The target was an Mth938-like domain-containing protein.

Target sequence: MVVDGRRYTSDLIIRPDGVLDGWWRKEGHRLHLEDLDKALEAEPEVLVVGTGYAGLMKVPKDVREALSARGIEVVVESTRKAWRTYNRLVEEGRRVVAAFHLTC

Starting nanobody, numbered sequentially along the chain: QVQLQESGGGLVQAGGSLRLSCAASGNTYNLYRMGWYRQAPGKERELVASIIIDGSTNYADSVKGRFTISRDNAKNTVYLQMNSLKPEDTAVYYCAAAGNRITDYISYSEEYYKYWGQGTQVTVSS

All structures and outcomes here were computed, not measured, and each effect reflects how a structure prediction model scored the interface.

Trial 1 changed the binder's isoleucine 102 to lysine, in CDR3. The starting design had no reliable placement on the target, so Ile102 had no assignable contacts. The mutant underperformed in silico, and the start remained the running best. Its placement was also uncertain, leaving the loss without a structural explanation.

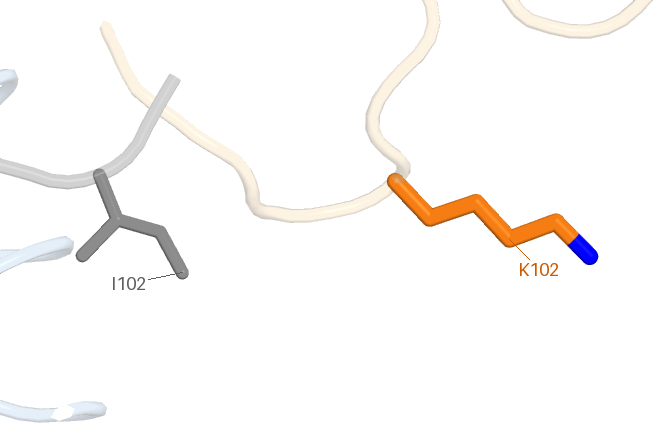
Isoleucine 102 to lysine, with the old binder laid onto the new pose, the old side chain gray and the new one orange; target residues, blue in close-ups, are too distant to appear here. Each close-up shows one of several predicted models, with close polar atoms joined by dashes; the text follows the consensus of the predictions, so the two can differ.

Trial 2 mutated tyrosine 32 to asparagine in CDR1, where the ring's partners were likewise unknown. By the score, the two designs were about equal, and the mutation was not kept. The smaller polar side chain brought the binder no closer to a dependable pose.

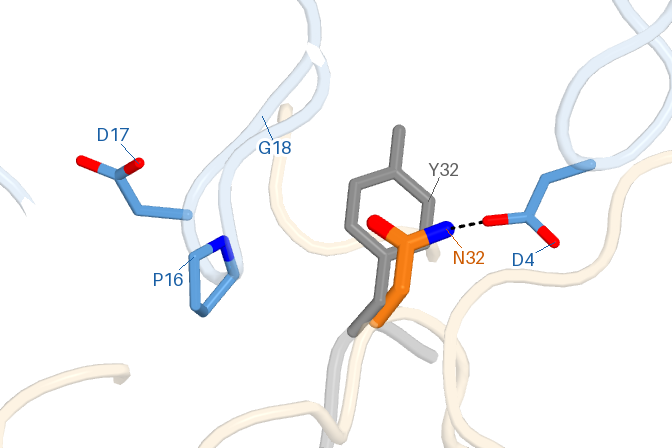
Tyrosine 32 to asparagine, with the target's Asp4, Pro16, Asp17 and Gly18.

In trial 3, the mutation was isoleucine 52 to glutamine, at a CDR2 position with no established contacts. The result was about as likely to bind as the running best, by the model, so Ile52 stayed. How the binder sat on the target remained unresolved.

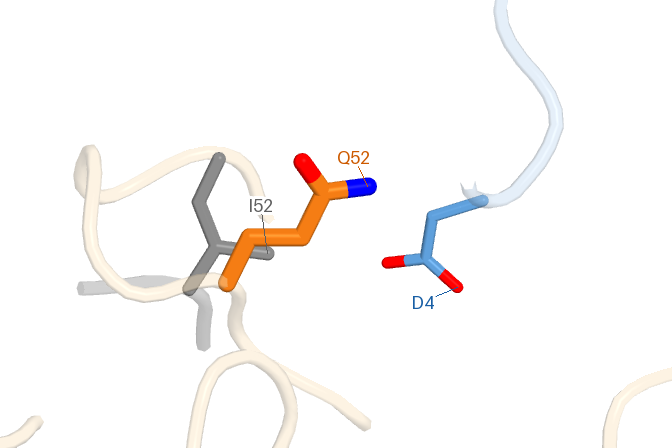
Isoleucine 52 to glutamine, beside the target's Asp4.

Trial 4 converted asparagine 27 to serine in CDR1, again with no trustworthy picture of what the old residue touched. In silico performance hardly moved, and Asn27 was retained. Exchanging one small polar residue for another left the pose in doubt.

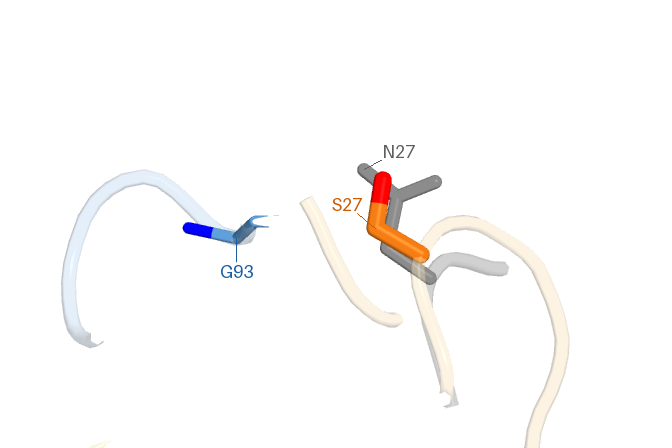
Asparagine 27 to serine, near the target's Gly93.

Trial 5 combined arginine 33 to serine in CDR1 with isoleucine 102 to tryptophan in CDR3. Neither original residue had defined partners. The double mutant was inferior by the score and was dropped. It could not be placed with confidence, and the loss could not be assigned to either mutation.

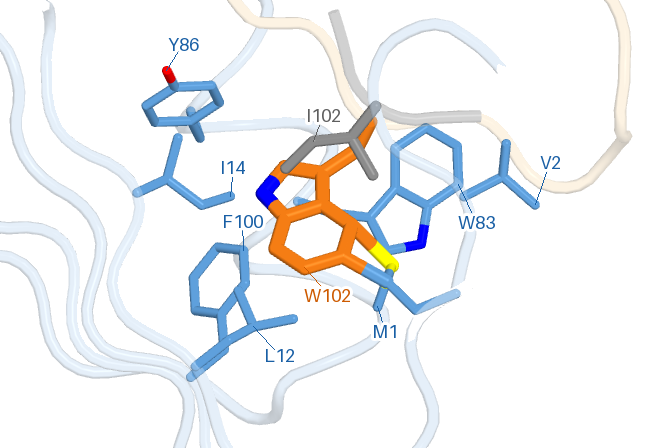
Isoleucine 102 to tryptophan, among target residues including Met1, Ile14, Trp83, Tyr86 and Phe100.

Trial 6 changed asparagine 100 to leucine in CDR3, where the contacts of Asn100 were undetermined. The modelled interface improved greatly, and this design became the running best. The binder now took a definite pose, with Leu100 nestled against the target's Val3, Asp4, Ile14 and Gly18 and its backbone hydrogen-bonded to the target's Tyr86. Leucine is close to asparagine in size but has no polar side-chain atoms to strip of water. It probably anchored the loop on the nonpolar surface of Val3 and Ile14, where an amide would lack partners.

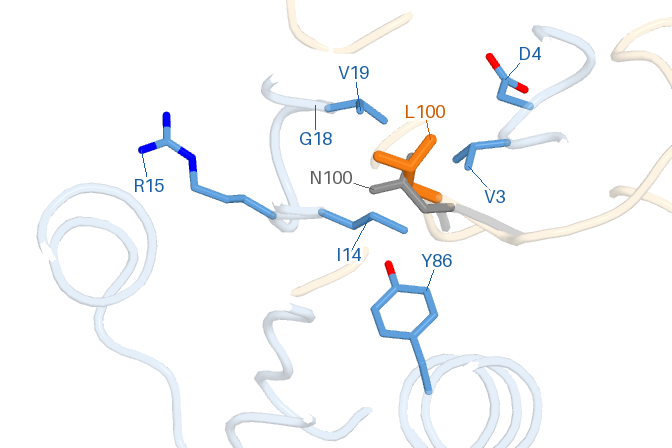
Asparagine 100 to leucine, with target residues including Val3, Asp4, Ile14, Gly18 and Tyr86.

Trial 7 mutated leucine 100 to tyrosine, replacing the side chain that lay against the target's Val3, Asp4, Ile14 and Gly18. By the model, this variant was far less likely to bind, and Leu100 was kept. The well-defined pose disappeared. A long, rigid ring ending in a hydroxyl may have been too bulky for a site that accommodated leucine.

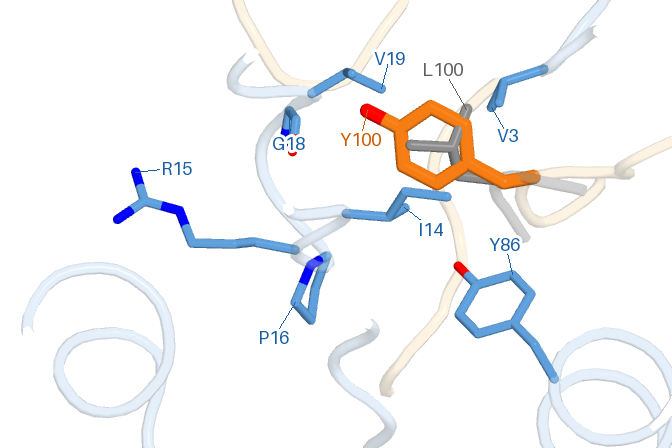
Leucine 100 to tyrosine, with target residues including Val3, Ile14, Pro16 and Tyr86.

In trial 8, the mutation was tyrosine 32 to arginine. In the running best, Tyr32 rested against the target's Asp4 and Asp17. The mutant underperformed severely in silico and was discarded. Although arginine might seem a natural partner for two aspartates, the model could no longer place the binder reliably. The flat ring probably supplied packing that a flexible, charged chain could not. Its removal in trial 2 had perhaps cost little because there was then no settled interface to lose.

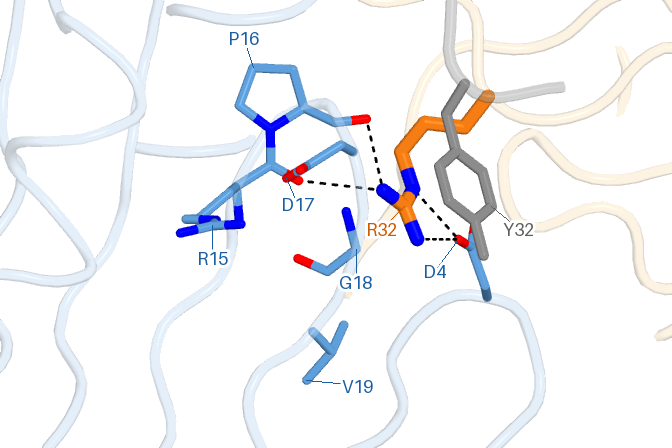
Tyrosine 32 to arginine, with target residues including Asp4, Arg15 and Asp17.

Trial 9 converted asparagine 30 to valine in CDR1. Asn30 touched the target's Val90 and hydrogen-bonded to the backbone of its Arg94. The variant was roughly level by the score, and the running best stood. Val30 made neither contact and only grazed the target's Gly93, suggesting that the asparagine's interactions had contributed little on balance.

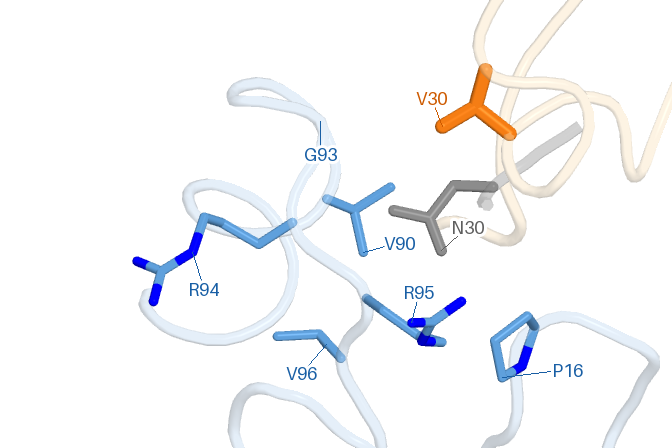
Asparagine 30 to valine, with target residues including Val90, Gly93 and Arg94.

Trial 10 changed asparagine 30 to glutamine, starting from the same contacts with the target's Val90 and Arg94. This design outperformed the running best in silico and replaced it. Gln30 preserved the Val90 contact and the hydrogen bond to the Arg94 backbone, while also lying against Gly93. Since valine had lost that bond without penalty, the gain probably came from a longer side chain fitting this target loop more fully while keeping its amide paired.

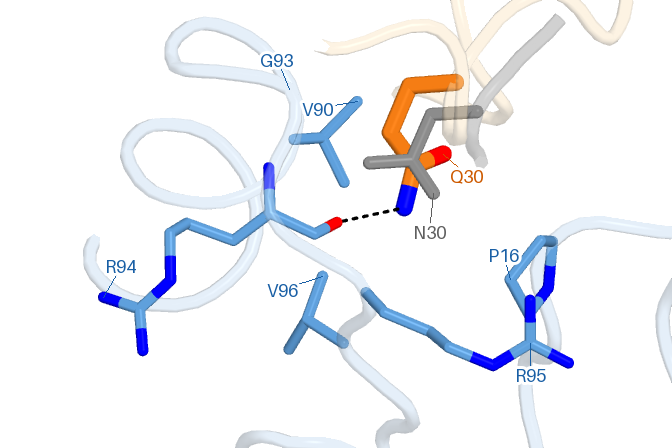
Asparagine 30 to glutamine, beside the target's Pro16, Val90 and Gly93 through Val96.

Trial 11 paired isoleucine 102 to tryptophan with tyrosine 105 to leucine, both in CDR3. Ile102 sat among the target's Met1, Ile14, Trp83, Tyr86 and Phe100, with its backbone hydrogen-bonded to Asn87, whereas Tyr105 merely brushed the target's Val2. The modelled interface deteriorated sharply, and neither mutation was kept. Trp102 retained the hydrogen bond and reached the target's Val3 and Leu102 but lost Tyr86, and the binder's Leu105 had no consistent contact. The large indole may have crowded the hydrophobic pocket. Tryptophan was never tried alone, however, so losing Tyr105 could also have mattered.

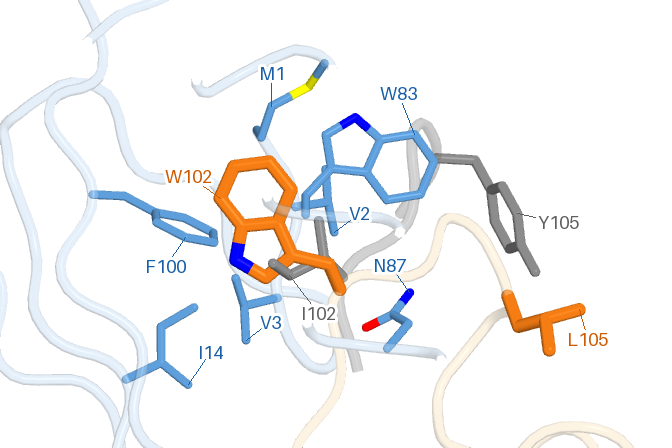
Isoleucine 102 to tryptophan and tyrosine 105 to leucine, with target residues including Met1, Val2, Ile14, Trp83 and Phe100.

Trial 12 mutated leucine 100 to glutamine, at the site formed by the target's Val3, Asp4, Ile14 and Gly18. The variant was far inferior by the score, so leucine stayed. No dependable pose remained. Together with asparagine and tyrosine, glutamine suggested that this site needed both nonpolar character and moderate size.

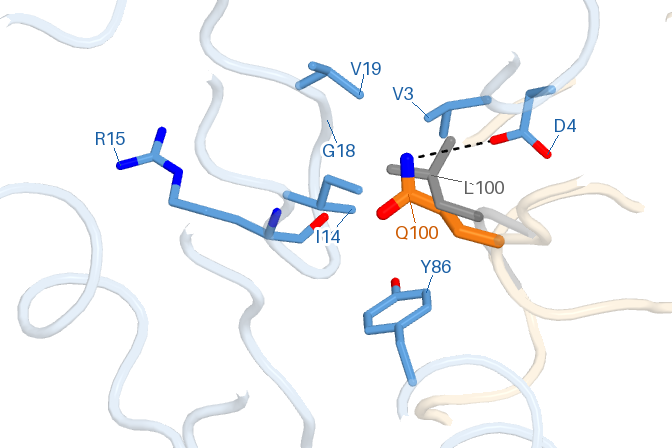
Leucine 100 to glutamine, with target residues including Val3, Asp4, Ile14 and Gly18.

In trial 13, the mutation was isoleucine 102 to proline, within the pocket lined by the target's Met1, Ile14, Trp83, Tyr86 and Phe100. The model rated the mutant less likely to bind, and it was set aside. Pro102 kept the backbone hydrogen bond to the target's Asn87 and now also leaned on that residue, but no longer reached Phe100. Elsewhere, the binder's Leu100 gained the target's Val19, Gln30 lost the target's Gly93, and Arg101 lost a main-chain hydrogen bond with the backbone of the target's Asp4. Proline probably filled the pocket less deeply and constrained the neighbouring backbone.

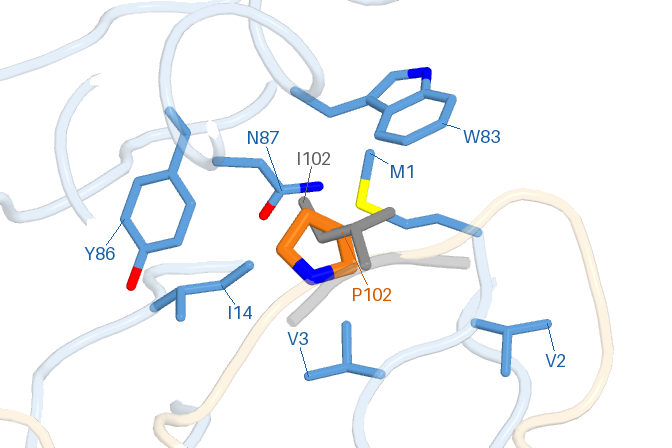
Isoleucine 102 to proline, with target residues including Met1, Ile14, Trp83, Tyr86 and Asn87.

Trial 14 changed arginine 33 to tryptophan. Arg33 formed a salt bridge with the target's Asp4. The modelled interface deteriorated, and the arginine was retained. Trp33 lay against Asp4 and hydrogen-bonded to it, but the binder's Tyr112 lost its own hydrogen bond to that aspartate. The binder's Arg101 picked up contacts with the target's Val90 and Glu91. These gains apparently did not make up for depriving Asp4 of both a countercharge and a hydroxyl partner.

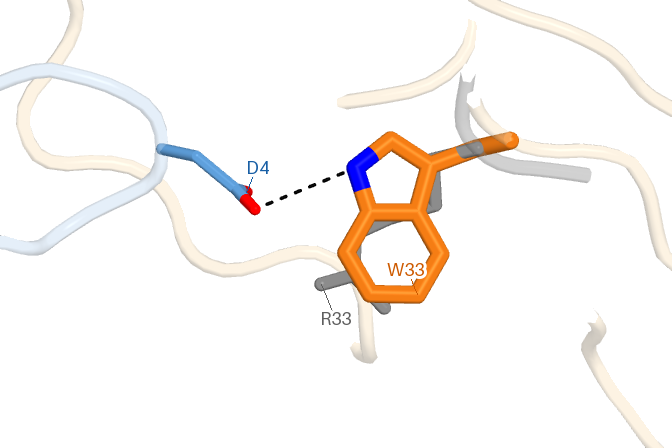
Arginine 33 to tryptophan, next to the target's Asp4.

Trial 15 converted tyrosine 112 to isoleucine in CDR3. Tyr112 both pressed against the target's Asp4 and hydrogen-bonded to it. In silico, the variant underperformed, leaving the running best unchanged. Ile112 made only glancing contact with Asp4. Shorter and lacking a hydroxyl, it probably left the carboxylate less well satisfied.

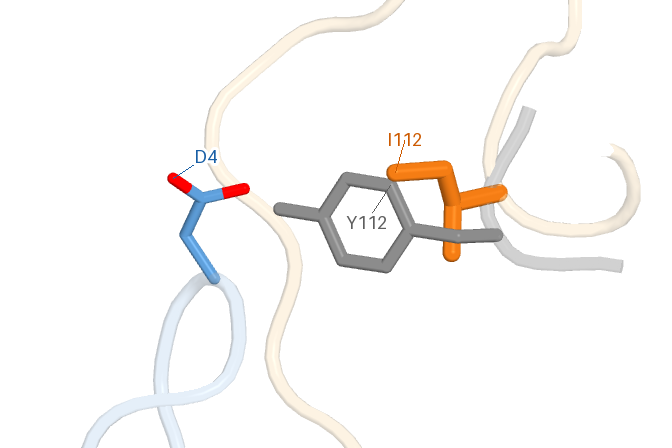
Tyrosine 112 to isoleucine, with the target's Asp4.

Trial 16 combined isoleucine 53 to histidine in CDR2 with threonine 103 to isoleucine in CDR3. Ile53 touched the target's Asp17, and Thr103 shared a backbone-to-backbone hydrogen bond with the target's Val2. The pair was superior by the score and gave the new running best. His53 and Ile103 made the same contacts as their predecessors. Elsewhere, the binder's Arg101 gained packing against the target's Val90 and Glu91, while Tyr29 and Tyr112 lost theirs against the target's Arg94 and Asp4, respectively. Histidine may have suited an acidic neighbour better, or isoleucine may have favored an extended backbone alongside the target strand. The contacts did not clearly explain the gain, and neither mutation was tested alone.

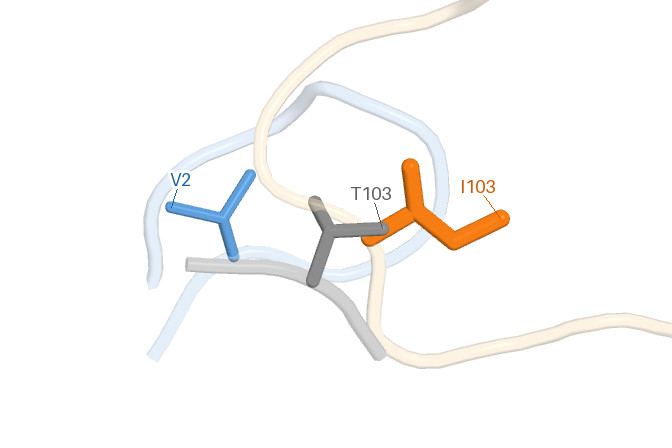
Threonine 103 to isoleucine, alongside the target's Val2.

The design from trial 16 was the best overall. It carried asparagine 30 to glutamine, isoleucine 53 to histidine, asparagine 100 to leucine and threonine 103 to isoleucine. Its interface was confidently predicted, and by the model it was far more likely to bind than the start.

Final sequence: QVQLQESGGGLVQAGGSLRLSCAASGNTYQLYRMGWYRQAPGKERELVASIIHDGSTNYADSVKGRFTISRDNAKNTVYLQMNSLKPEDTAVYYCAAAGLRIIDYISYSEEYYKYWGQGTQVTVSS

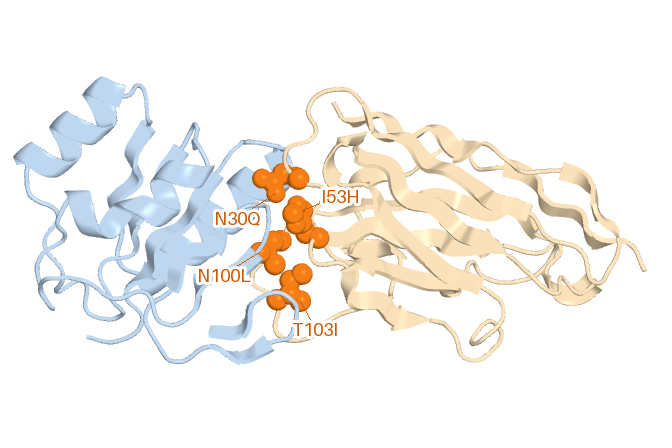
The whole final complex, with the target pale blue, the binder pale orange and the side chains that differ from the start as orange spheres.

Against this target, the predictions favored an interface built around binder positions 100 to 103. Position 100 needed a medium-sized aliphatic side chain, leucine, against the target's Val3 and Ile14. At 102, isoleucine fared best of the residues tried in the pocket of Met1, Ile14, Trp83, Tyr86 and Phe100. The backbone of this stretch hydrogen-bonded to the target's Val2, Asp4, Tyr86 and Asn87, and the binder's Arg101, which was never varied, formed a salt bridge with the target's Glu91.

Around that core, the model preferred the Tyr32 ring against the target's Asp4 and Asp17, the positive charge of Arg33 at Asp4, and tyrosine over isoleucine at 112. It also favored the longer amide of Gln30 reaching the target's Arg94 backbone, and His53 with Ile103 as a pair. The predictions argued against amides or a bulky aromatic at 100, lysine or proline at 102, arginine at 32 and tryptophan at 33. Tryptophan at 102 also looked unfavorable, though it was only seen alongside other mutations.